# Nanobody variants against a 4Fe-4S ferredoxin-type domain-containing protein

Target, a 4Fe-4S ferredoxin-type domain-containing protein: MPKYGLLIDYDFCTGCHVCEVACKQEHNRPPGDWGIHVMEVEPKIAGGKLYYFPFPTDHCNLCGKRIAKGLQPACVQHCQANVMKFGKIEELINYIQGKTKTVLWVPH

Starting nanobody binder, numbered sequentially along its chain: QLQLVESGGGLVQAGGSMRLSCAASGSIIDYLVGWHRQAPGKQRELVAAIFVDYPDYDDSVKGRFTISRDNTKNTVYLQMNSLKVEDTAVYYCARHDFIGPSWTYWGQGTQVTVSS

Structure prediction before any mutation:
């Protein structure tokens, strides 16, 4: 896969888990196989705020078949809070400026 | 900046074959590249696209058209076989960036005319 990735603005993630379900349905993943998994960080260790972080795993393939149809990755398309963006790394990096609690994830 | 140039269009009899080429002044092999067509009085439609090794086709051309790329020439091709009069259109090559608007860079188009 050329240098594509996900930009994740997790400060606004609501923990709805829709990205997990969308990824499982798109790829027909069996139980225990997660392309993306929503992590919870409890208030005691996160400065008094409950955070959720959609964590892409090594099983993520960035939805190459959807991309060829001109569609966004399933997790991006179905994110209700619109916290994820897909694109080339060299282009995504321009979207980090001025943001906080934002992660650029590169699968390989 | 990025310039896309289509070539290979022309007149062909129904049932014939033609290959279109899309050459670029900058890299297109790492992007989603698509062939679109616009017949007179109709809206432009995507007929084939390729992302890395993942081709995709509109149902109207599936089995007849093949999209491919040559990384050494930074060129994307559309092989069109079993051409029909309905395939008559201006064919455009375009590159998709996903971050911005859908299809961002377009060529000027090449005319394909299929005669009965």
């Amino acid at each position: 896969m050329p240098k594509y990735g996900l930009l994740i603005d997790y400060d606004f993630c609501t923990g709805c888990h829709v990205c997990e379900v969308a990824c499982k349905q798109e790829h027909n993943r069996p139980p225990g196989d997660w392309g993306i998994h929503v992590m919870e960080v409890e208030p005691k260790i996160a400065g008094g705020k409950l955070y959720y972080f959609p964590f892409p795993t090594d099983h993520c393939n960035l939805c190459g078949k959807r991309i060829a149809k001109g569609l966004q990755p399933a997790c991006v398309q179905h994110c209700q809070a619109n916290v994820m963006k897909f694109g080339k790394i060299e282009e995504l990096i321009n979207y980090i400026q001025g943001k906080t609690k934002t992660v650029l994830w590169v699968p390989h | 900046q990025l310039q896309l140039v289509e070539s290979g269009g022309g007149l062909v009899q129904a049932g014939g074959s033609m290959r279109l080429s899309c050459a670029a002044s900058g890299s297109i092999i790492d992007y989603l590249v698509g062939w679109h067509r616009q017949a007179p009085g109709k809206q432009r439609e995507l007929v084939a696209a390729i992302f890395v090794d993942y081709p995709d086709y509109d149902d109207s051309v599936k089995g007849r058209f093949t999209i491919s790329r040559d990384n050494t020439k930074n060129t994307v091709y559309l092989q069109m076989n079993s051409l029909k009069v309905e395939d008559t259109a201006v064919y455009y090559c375009a590159r998709h960036d996903f971050i911005g608007p859908s299809w961002t860079y377009w060529g000027q188009g090449t005319q394909v005319t299929v005669s009965s």

All structures and binding effects here are computed rather than measured, and they may be mistaken.

## The CDR loops and the target's charged side chains

The binder's Tyr54, in CDR2, rests against the target's Gly64 and Lys65. If Y54D is the only difference from the starting design, does binding stay the same?

Prediction: Yes, it stays about the same. Asp54 only grazes the target's Ala68, which suggests that the ring's packing contributes little. The starting design remains the incumbent, the best design so far.

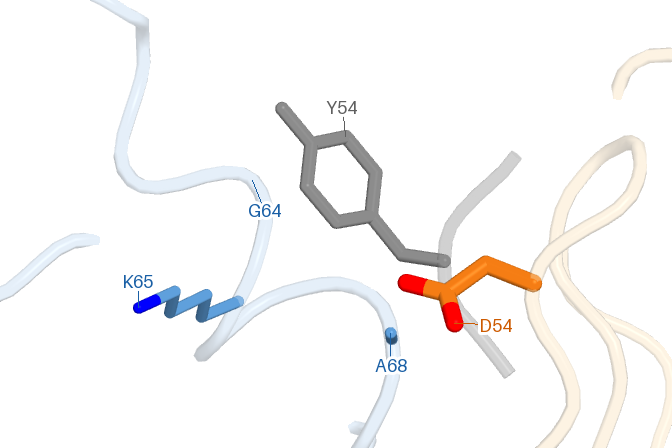
Y54D near the target's Gly64, Lys65 and Ala68, with the old side chain gray, the new one orange and target residues blue. These views use one predicted model apiece and draw its polar contacts as dashes; some don't hold up in repeat predictions, and the text doesn't count them.

In CDR1, the binder's Tyr31 lies against the target's Lys88 and hydrogen-bonds to Glu91. Does binding drop in the Y31Q candidate?

Prediction: Yes, it drops, and the incumbent stays. The candidate has no reliable pose. Glutamine can also form hydrogen bonds, so the loss may reflect poorer packing along the lysine.

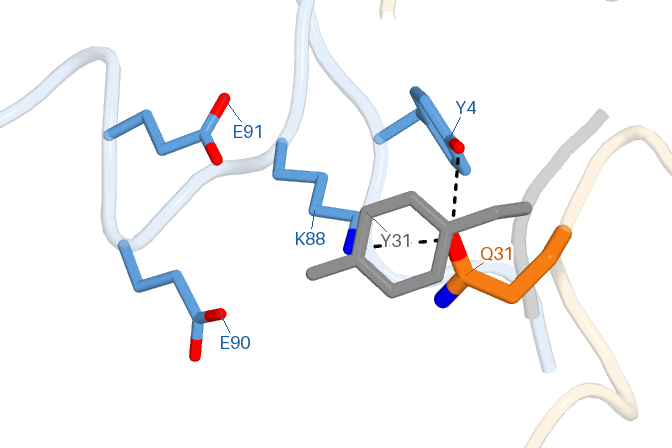
Y31Q beside the target's Lys88, Glu90 and Glu91.

The binder's Asp56 (CDR2) touches the target's Ala68 and Lys69. Its Phe98 (CDR3) nestles against the target's Ile67, Gly70 and Phe86, with a backbone hydrogen bond to Gln72. Do D56G and F98W together help or harm binding?

Prediction: They harm it. The new contacts are uncertain. A looser CDR2 or an oversized ring could be responsible, but this candidate cannot separate the two.

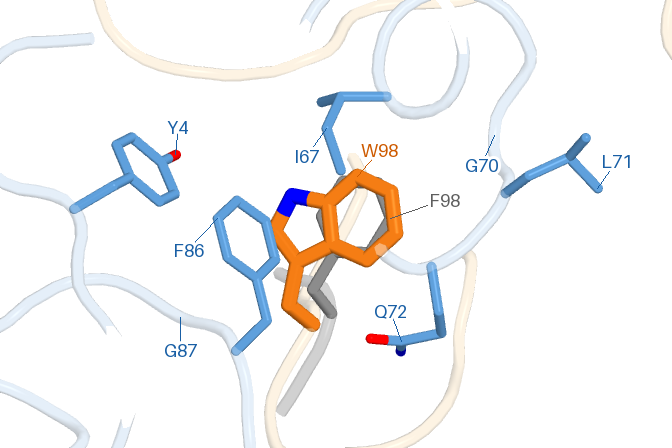
F98W among the target's Ile67, Gly70, Gln72 and Phe86.

The binder's Val52, in CDR2, brushes the target's Met1 and Pro2. For binding, is V52M one to keep or toss?

Prediction: Toss; binding worsens. Methionine cannot be placed with confidence, and valine's faint contacts do not explain the loss.

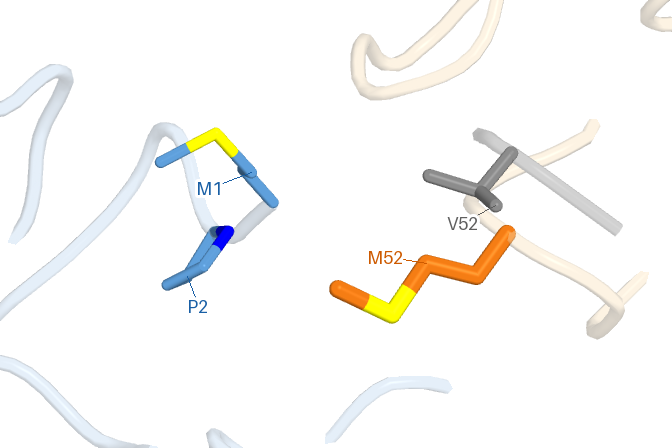
V52M next to the target's Met1 and Pro2.

Y31R replaces the binder's Tyr31, which contacts the target's Lys88 and Glu91. Is there any reason to worry about binding?

Prediction: No, binding should improve, and this candidate becomes the incumbent. Arg31 forms salt bridges with the target's Glu90 and Glu91 while still lying along Lys88. Pairing with the acidic residues probably outweighs repulsion from the lysine. Elsewhere, the binder's Phe98 gains packing against the target's Gln72, and its Ile99 gains a backbone hydrogen bond to the target's Lys85.

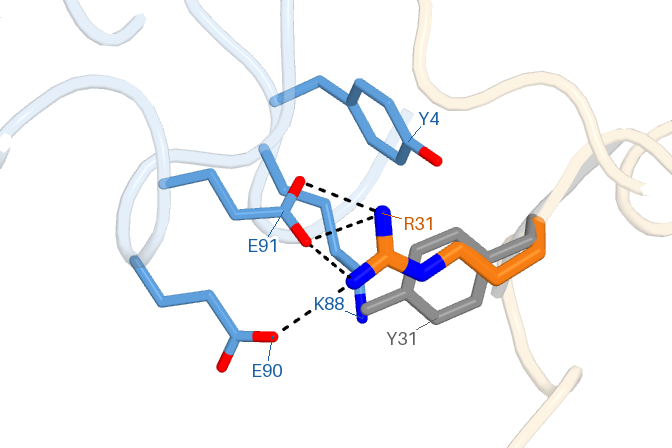
Y31R beside the target's Lys88, Glu90 and Glu91.

In CDR1, the binder's Asp30 makes a backbone hydrogen bond to the target's Tyr4, and its Arg31 pairs with the target's glutamates. True or false: D30S with R31Y favors binding relative to the incumbent?

Prediction: False; the pair strongly disfavors it. No dependable pose emerges. Tyrosine cannot make arginine's salt bridges, a likely cost, though serine's share is unknown.

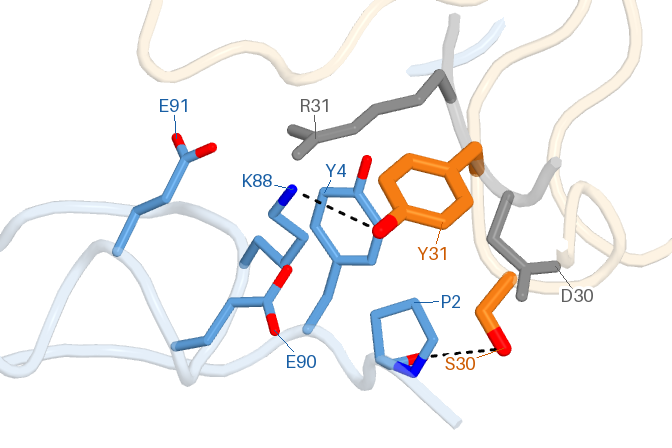
D30S and R31Y with the target's Tyr4, Lys88, Glu90 and Glu91.

The incumbent's Arg31 bridges to the target's Glu90 and Glu91, while its Tyr54 now only skims the target's Ala68. With R31Y and Y54A as the only differences, does binding remain the same?

Prediction: No, it decreases sharply, and the pose is uncertain. Since an earlier candidate tolerates losing the Tyr54 ring, the missing arginine is the likelier cause.

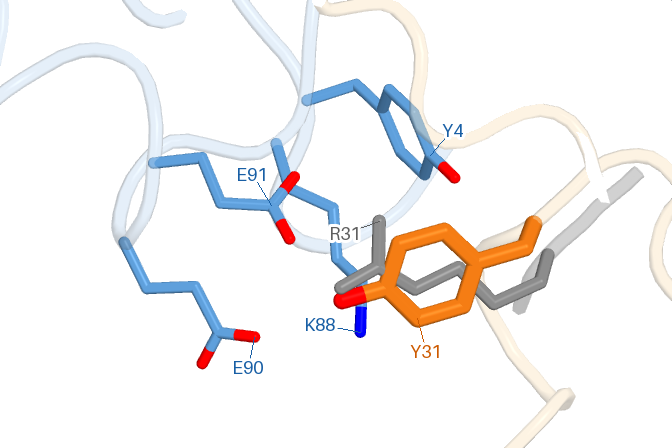
R31Y laid onto the incumbent's pose, near the target's Lys88, Glu90 and Glu91.

## Around the target's Ile67 and Ala68

The binder's Leu32 (CDR1) sits against the target's Ala68, and its Asp97 (CDR3) lies near a like charge, the target's Glu91. Does binding drop with L32I and D97S?

Prediction: Yes, it drops steeply. The new contacts cannot be read reliably. Removing a repulsion ought to help, so perhaps isoleucine's branching fits poorly, or aspartate supports the shape of CDR3.

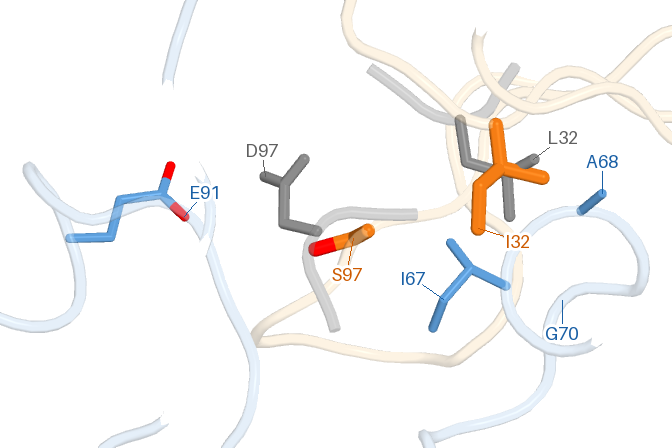
L32I and D97S with the target's Ile67, Ala68, Gly70 and Glu91.

R31P replaces the binder's salt-bridging Arg31, and Y54F trims the hydroxyl from its Tyr54, at the fringe of the target's Ala68. Does the pair help or harm binding?

Prediction: It harms binding greatly, leaving no trustworthy pose. Proline removes the positive charge and constrains the CDR1 backbone, which plausibly matters more than the hydroxyl, although neither mutation is tested alone.

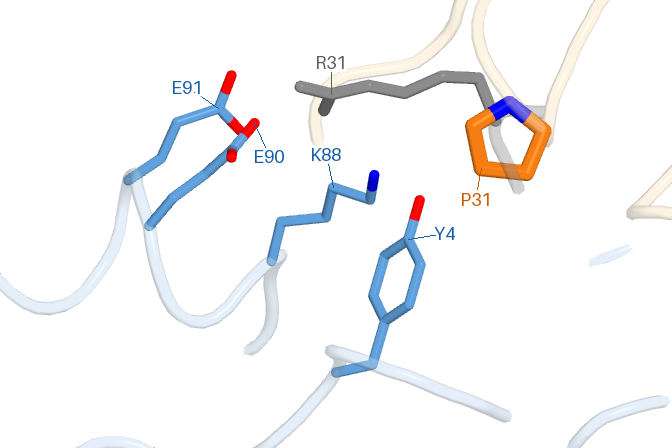
R31P overlaid on the incumbent's pose, by the target's Lys88, Glu90 and Glu91.

The binder's Leu32 offers a hydrophobic side chain to the target's Ala68. Is L32S one to keep or toss?

Prediction: Toss; binding worsens markedly. Ser32 still touches Ala68 and hydrogen-bonds to the backbone of the target's Ile67, but the pose shifts. The binder's Leu46 and Ala49 now meet the target's Lys69 and Ala68, respectively, and its Asp56 forms a salt bridge with that lysine. Meanwhile, the binder's Arg31 loses its Lys88 packing and Glu90 salt bridge, and its Phe51 leaves the target's Met1. The gains apparently cannot repay these losses.

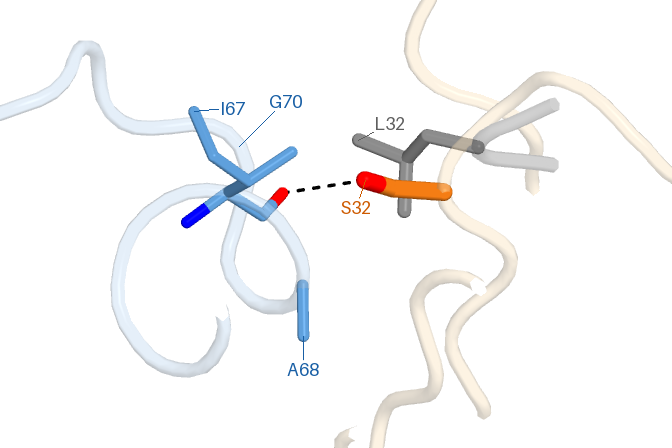
L32S beside the target's Ile67, Ala68 and Gly70.

In CDR2, the binder's Phe51 covers the target's Met1, Tyr4, Ile67 and Ala68. Is there any reason to worry about binding with F51N?

Prediction: Yes, binding becomes far worse. The candidate cannot be positioned confidently, but a polar amide is probably a poor partner for this largely hydrophobic patch.

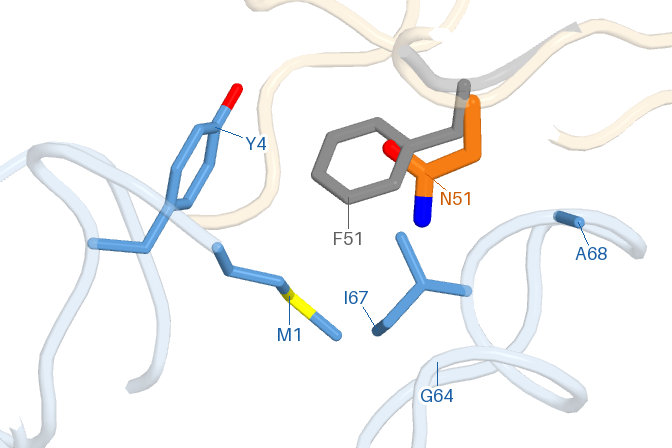
F51N laid onto the incumbent's pose, with the target's Met1, Tyr4, Ile67 and Ala68.

## CDR3 and the surface around the target's Phe86

The binder's His96 lightly touches the target's Gly70. Its Ile99 leans on the target's Glu91 and Tyr95 and makes a backbone hydrogen bond to Lys85. True or false: H96A with I99V favors binding?

Prediction: False; together they disfavor it heavily. The resulting contacts are unclear. Both side chains shrink, which may cost packing or loop support.

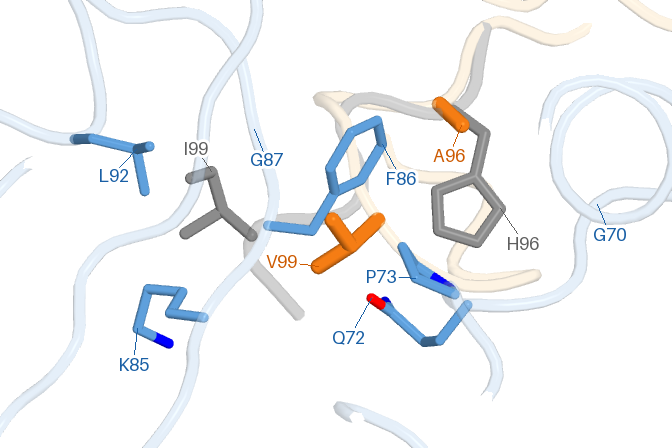
H96A and I99V overlaid on the incumbent's pose, near the target's Gly70, Lys85, Phe86 and Leu92.

The binder's Phe98 fits against the target's Ile67, Gly70, Gln72 and Phe86, and its backbone bonds to Gln72. If F98R is the only change, does binding remain the same?

Prediction: No, it decreases greatly. There is no convincing pose, but placing a charge against isoleucine and phenylalanine is likely to be costly.

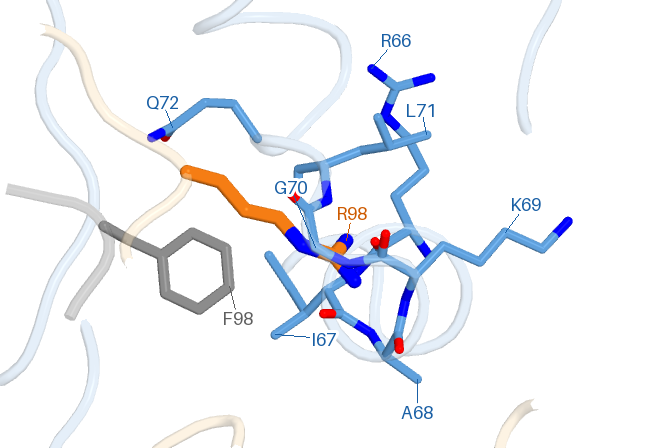
F98R laid onto the incumbent's pose, along the target's Ile67, Lys69, Gly70 and Gln72.

F98M swaps the same binder ring, next to the target's Ile67 and Phe86, for a flexible hydrophobic chain. Does binding drop?

Prediction: Yes, it drops a long way. Methionine's placement is unresolved. Hydrophobicity alone seems insufficient here, and the flat, rigid shape of the ring may matter too.

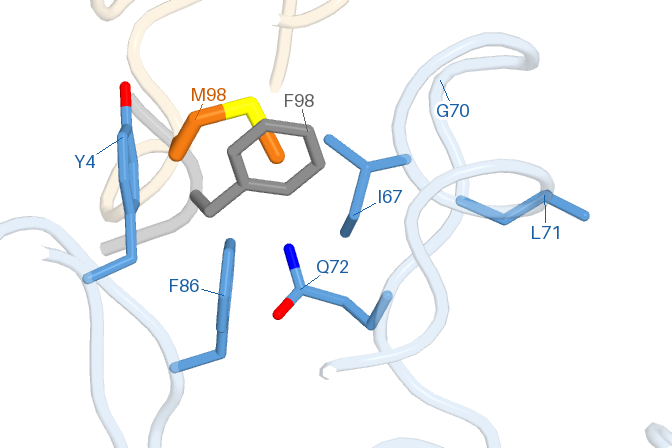
F98M among the target's Ile67, Gly70, Gln72 and Phe86.

## CDR2 and CDR3 on the target's helices

The binder's Ala49 (CDR2) just reaches the target's Ala68, and its Asp97 sits close to the target's negative Glu91. Do A49R and D97Y help or harm binding?

Prediction: They harm it severely. Neither residue can be located reliably. Both add bulk, so crowding is possible at either site.

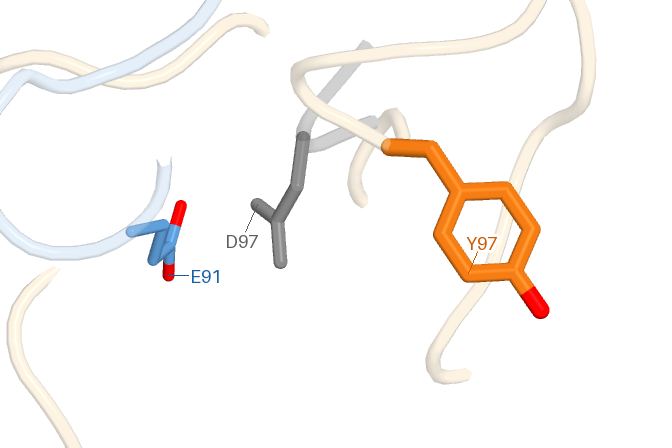
D97Y overlaid on the incumbent's pose, near the target's Glu91.

The binder's Phe51 spans the target's Met1, Tyr4, Ile67 and Ala68, while its CDR2 neighbor Pro55 has no lasting target contact. Is F51V with P55T a pair to keep or toss?

Prediction: Keep; binding improves, and both mutations join Y31R in the incumbent. Val51 retains the target's Ile67 and Ala68, and Thr55 grazes Ala68. The binder's Val52 and Tyr54 settle against the target's Pro2 and Met1, respectively, and its Asp56 forms a salt bridge with the target's Lys69. The binder's Ile99 loses its Lys85 hydrogen bond and Glu91 packing. A smaller hydrophobic residue and a freer backbone may seat CDR2 better, but neither mutation can take the credit alone.

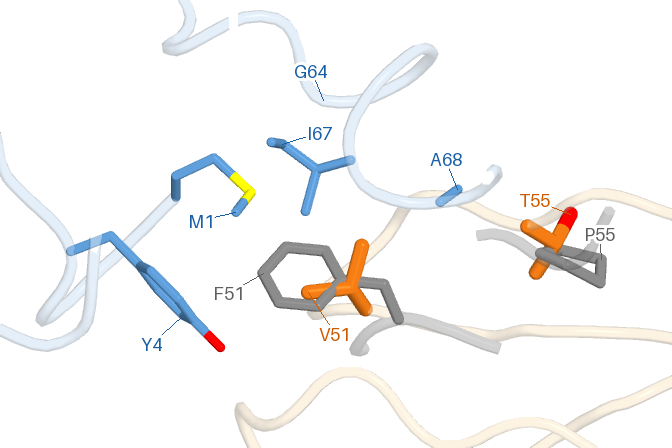
F51V and P55T with the target's Met1, Tyr4, Ile67 and Ala68.

This incumbent's Phe98 contacts the target's Ile67, Gly70 and Phe86, with a backbone hydrogen bond to Gln72. Is there any reason to worry about binding with F98W alone?

Prediction: Yes, binding worsens. Trp98 keeps those packing partners and adds the target's Leu71 and Gln72, but the hydrogen bond disappears. The binder also loses the Asp56 salt bridge and the packing of His96 and Ile99 against the target's Gly70 and Gly87, respectively. The larger ring may displace its neighbors.

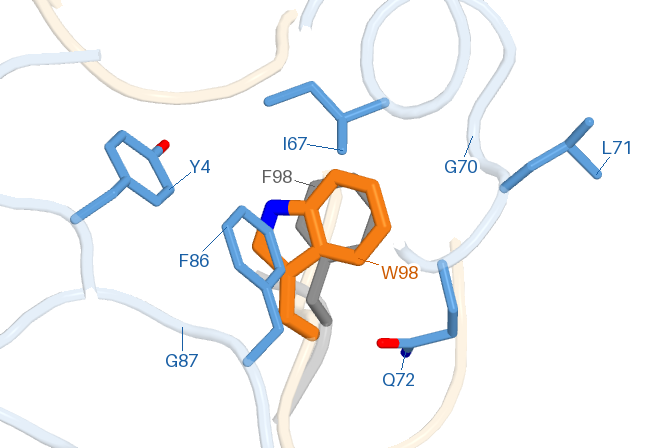
F98W among the target's Ile67, Gly70, Leu71, Gln72 and Phe86.

## The loop backbones of CDR3 and CDR1

The binder's Gly100, in CDR3, makes no consistent contact with the target. True or false: G100P favors binding relative to the incumbent?

Prediction: True, and this candidate becomes the incumbent. Pro100 makes no consistent contact either, but neighboring Pro101 now rests on the target's Gln72, and the binder's Asp97 is no longer close to the target's Glu91. The binder's Asp56 salt bridge and Phe98 backbone hydrogen bond are lost, so contacts alone do not explain the gain. Proline may stiffen the loop in a suitable shape.

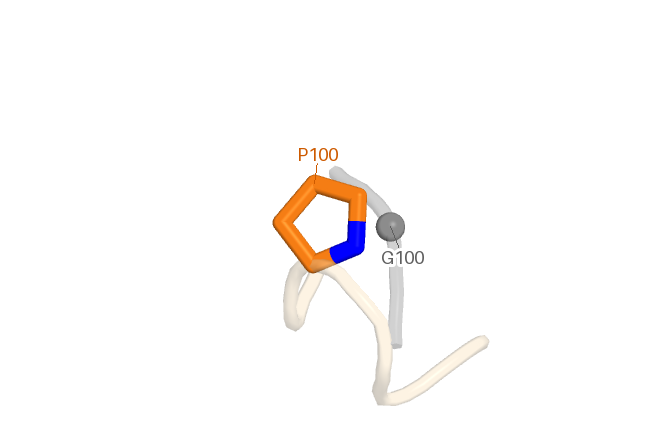
G100P in close-up, with no target residue near enough to draw.

The binder's Asp30 hydrogen-bonds through its backbone to the target's Tyr4. If D30F is the only difference from the incumbent, does binding remain the same?

Prediction: No, it decreases sharply, and the incumbent stays. The pose is unreliable, and a backbone bond does not explain a side-chain preference. Aspartate may help shape CDR1, or the ring may not fit.

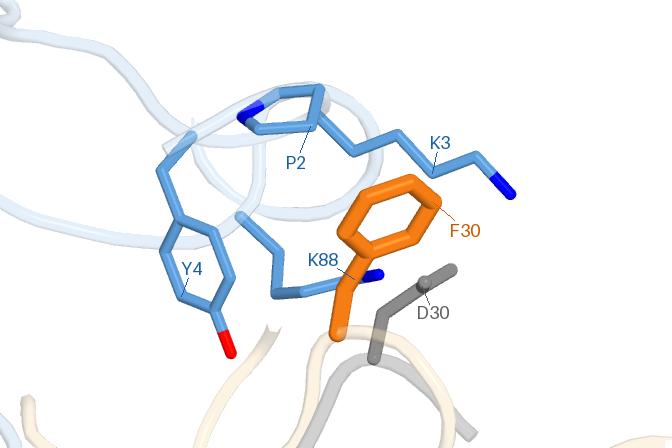
D30F laid onto the incumbent's pose, near the target's Pro2, Lys3, Tyr4 and Lys88.

## The whole interface

The best design overall carries Y31R, F51V, P55T and G100P. Its predicted binding ranks far above that of the start, with moderate confidence in the modelled interface.

Final binder: QLQLVESGGGLVQAGGSMRLSCAASGSIIDRLVGWHRQAPGKQRELVAAIVVDYTDYDDSVKGRFTISRDNTKNTVYLQMNSLKVEDTAVYYCARHDFIPPSWTYWGQGTQVTVSS

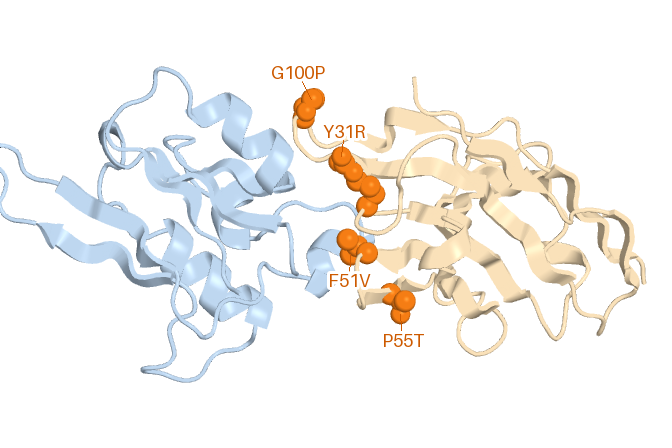
The final complex, with the target pale blue, the binder pale orange and the side chains that differ from the start as orange spheres.

The predictions favor a binder that combines charge pairing with closely fitted hydrophobic packing. Arginine at binder position 31 suits the target's Glu90 and Glu91 better than tyrosine or glutamine does. Phenylalanine at 98 suits the target's Ile67 and Phe86 better than tryptophan, and far better than methionine or arginine. The target's Ile67 and Ala68 call for hydrophobic partners, here the binder's Leu32 and Val51, the latter tested only alongside Thr55. The binder's Ile99 adds packing against the target's Lys85, Glu91, Leu92 and Tyr95.

The predictions also favor proline at binder position 100 and retaining Asp30 and Val52, while position 54 tolerates aspartate in the starting design. They argue against small polar residues at 32 or 51, phenylalanine at 30, and trading established contacts for new ones that unsettle the rest of the interface.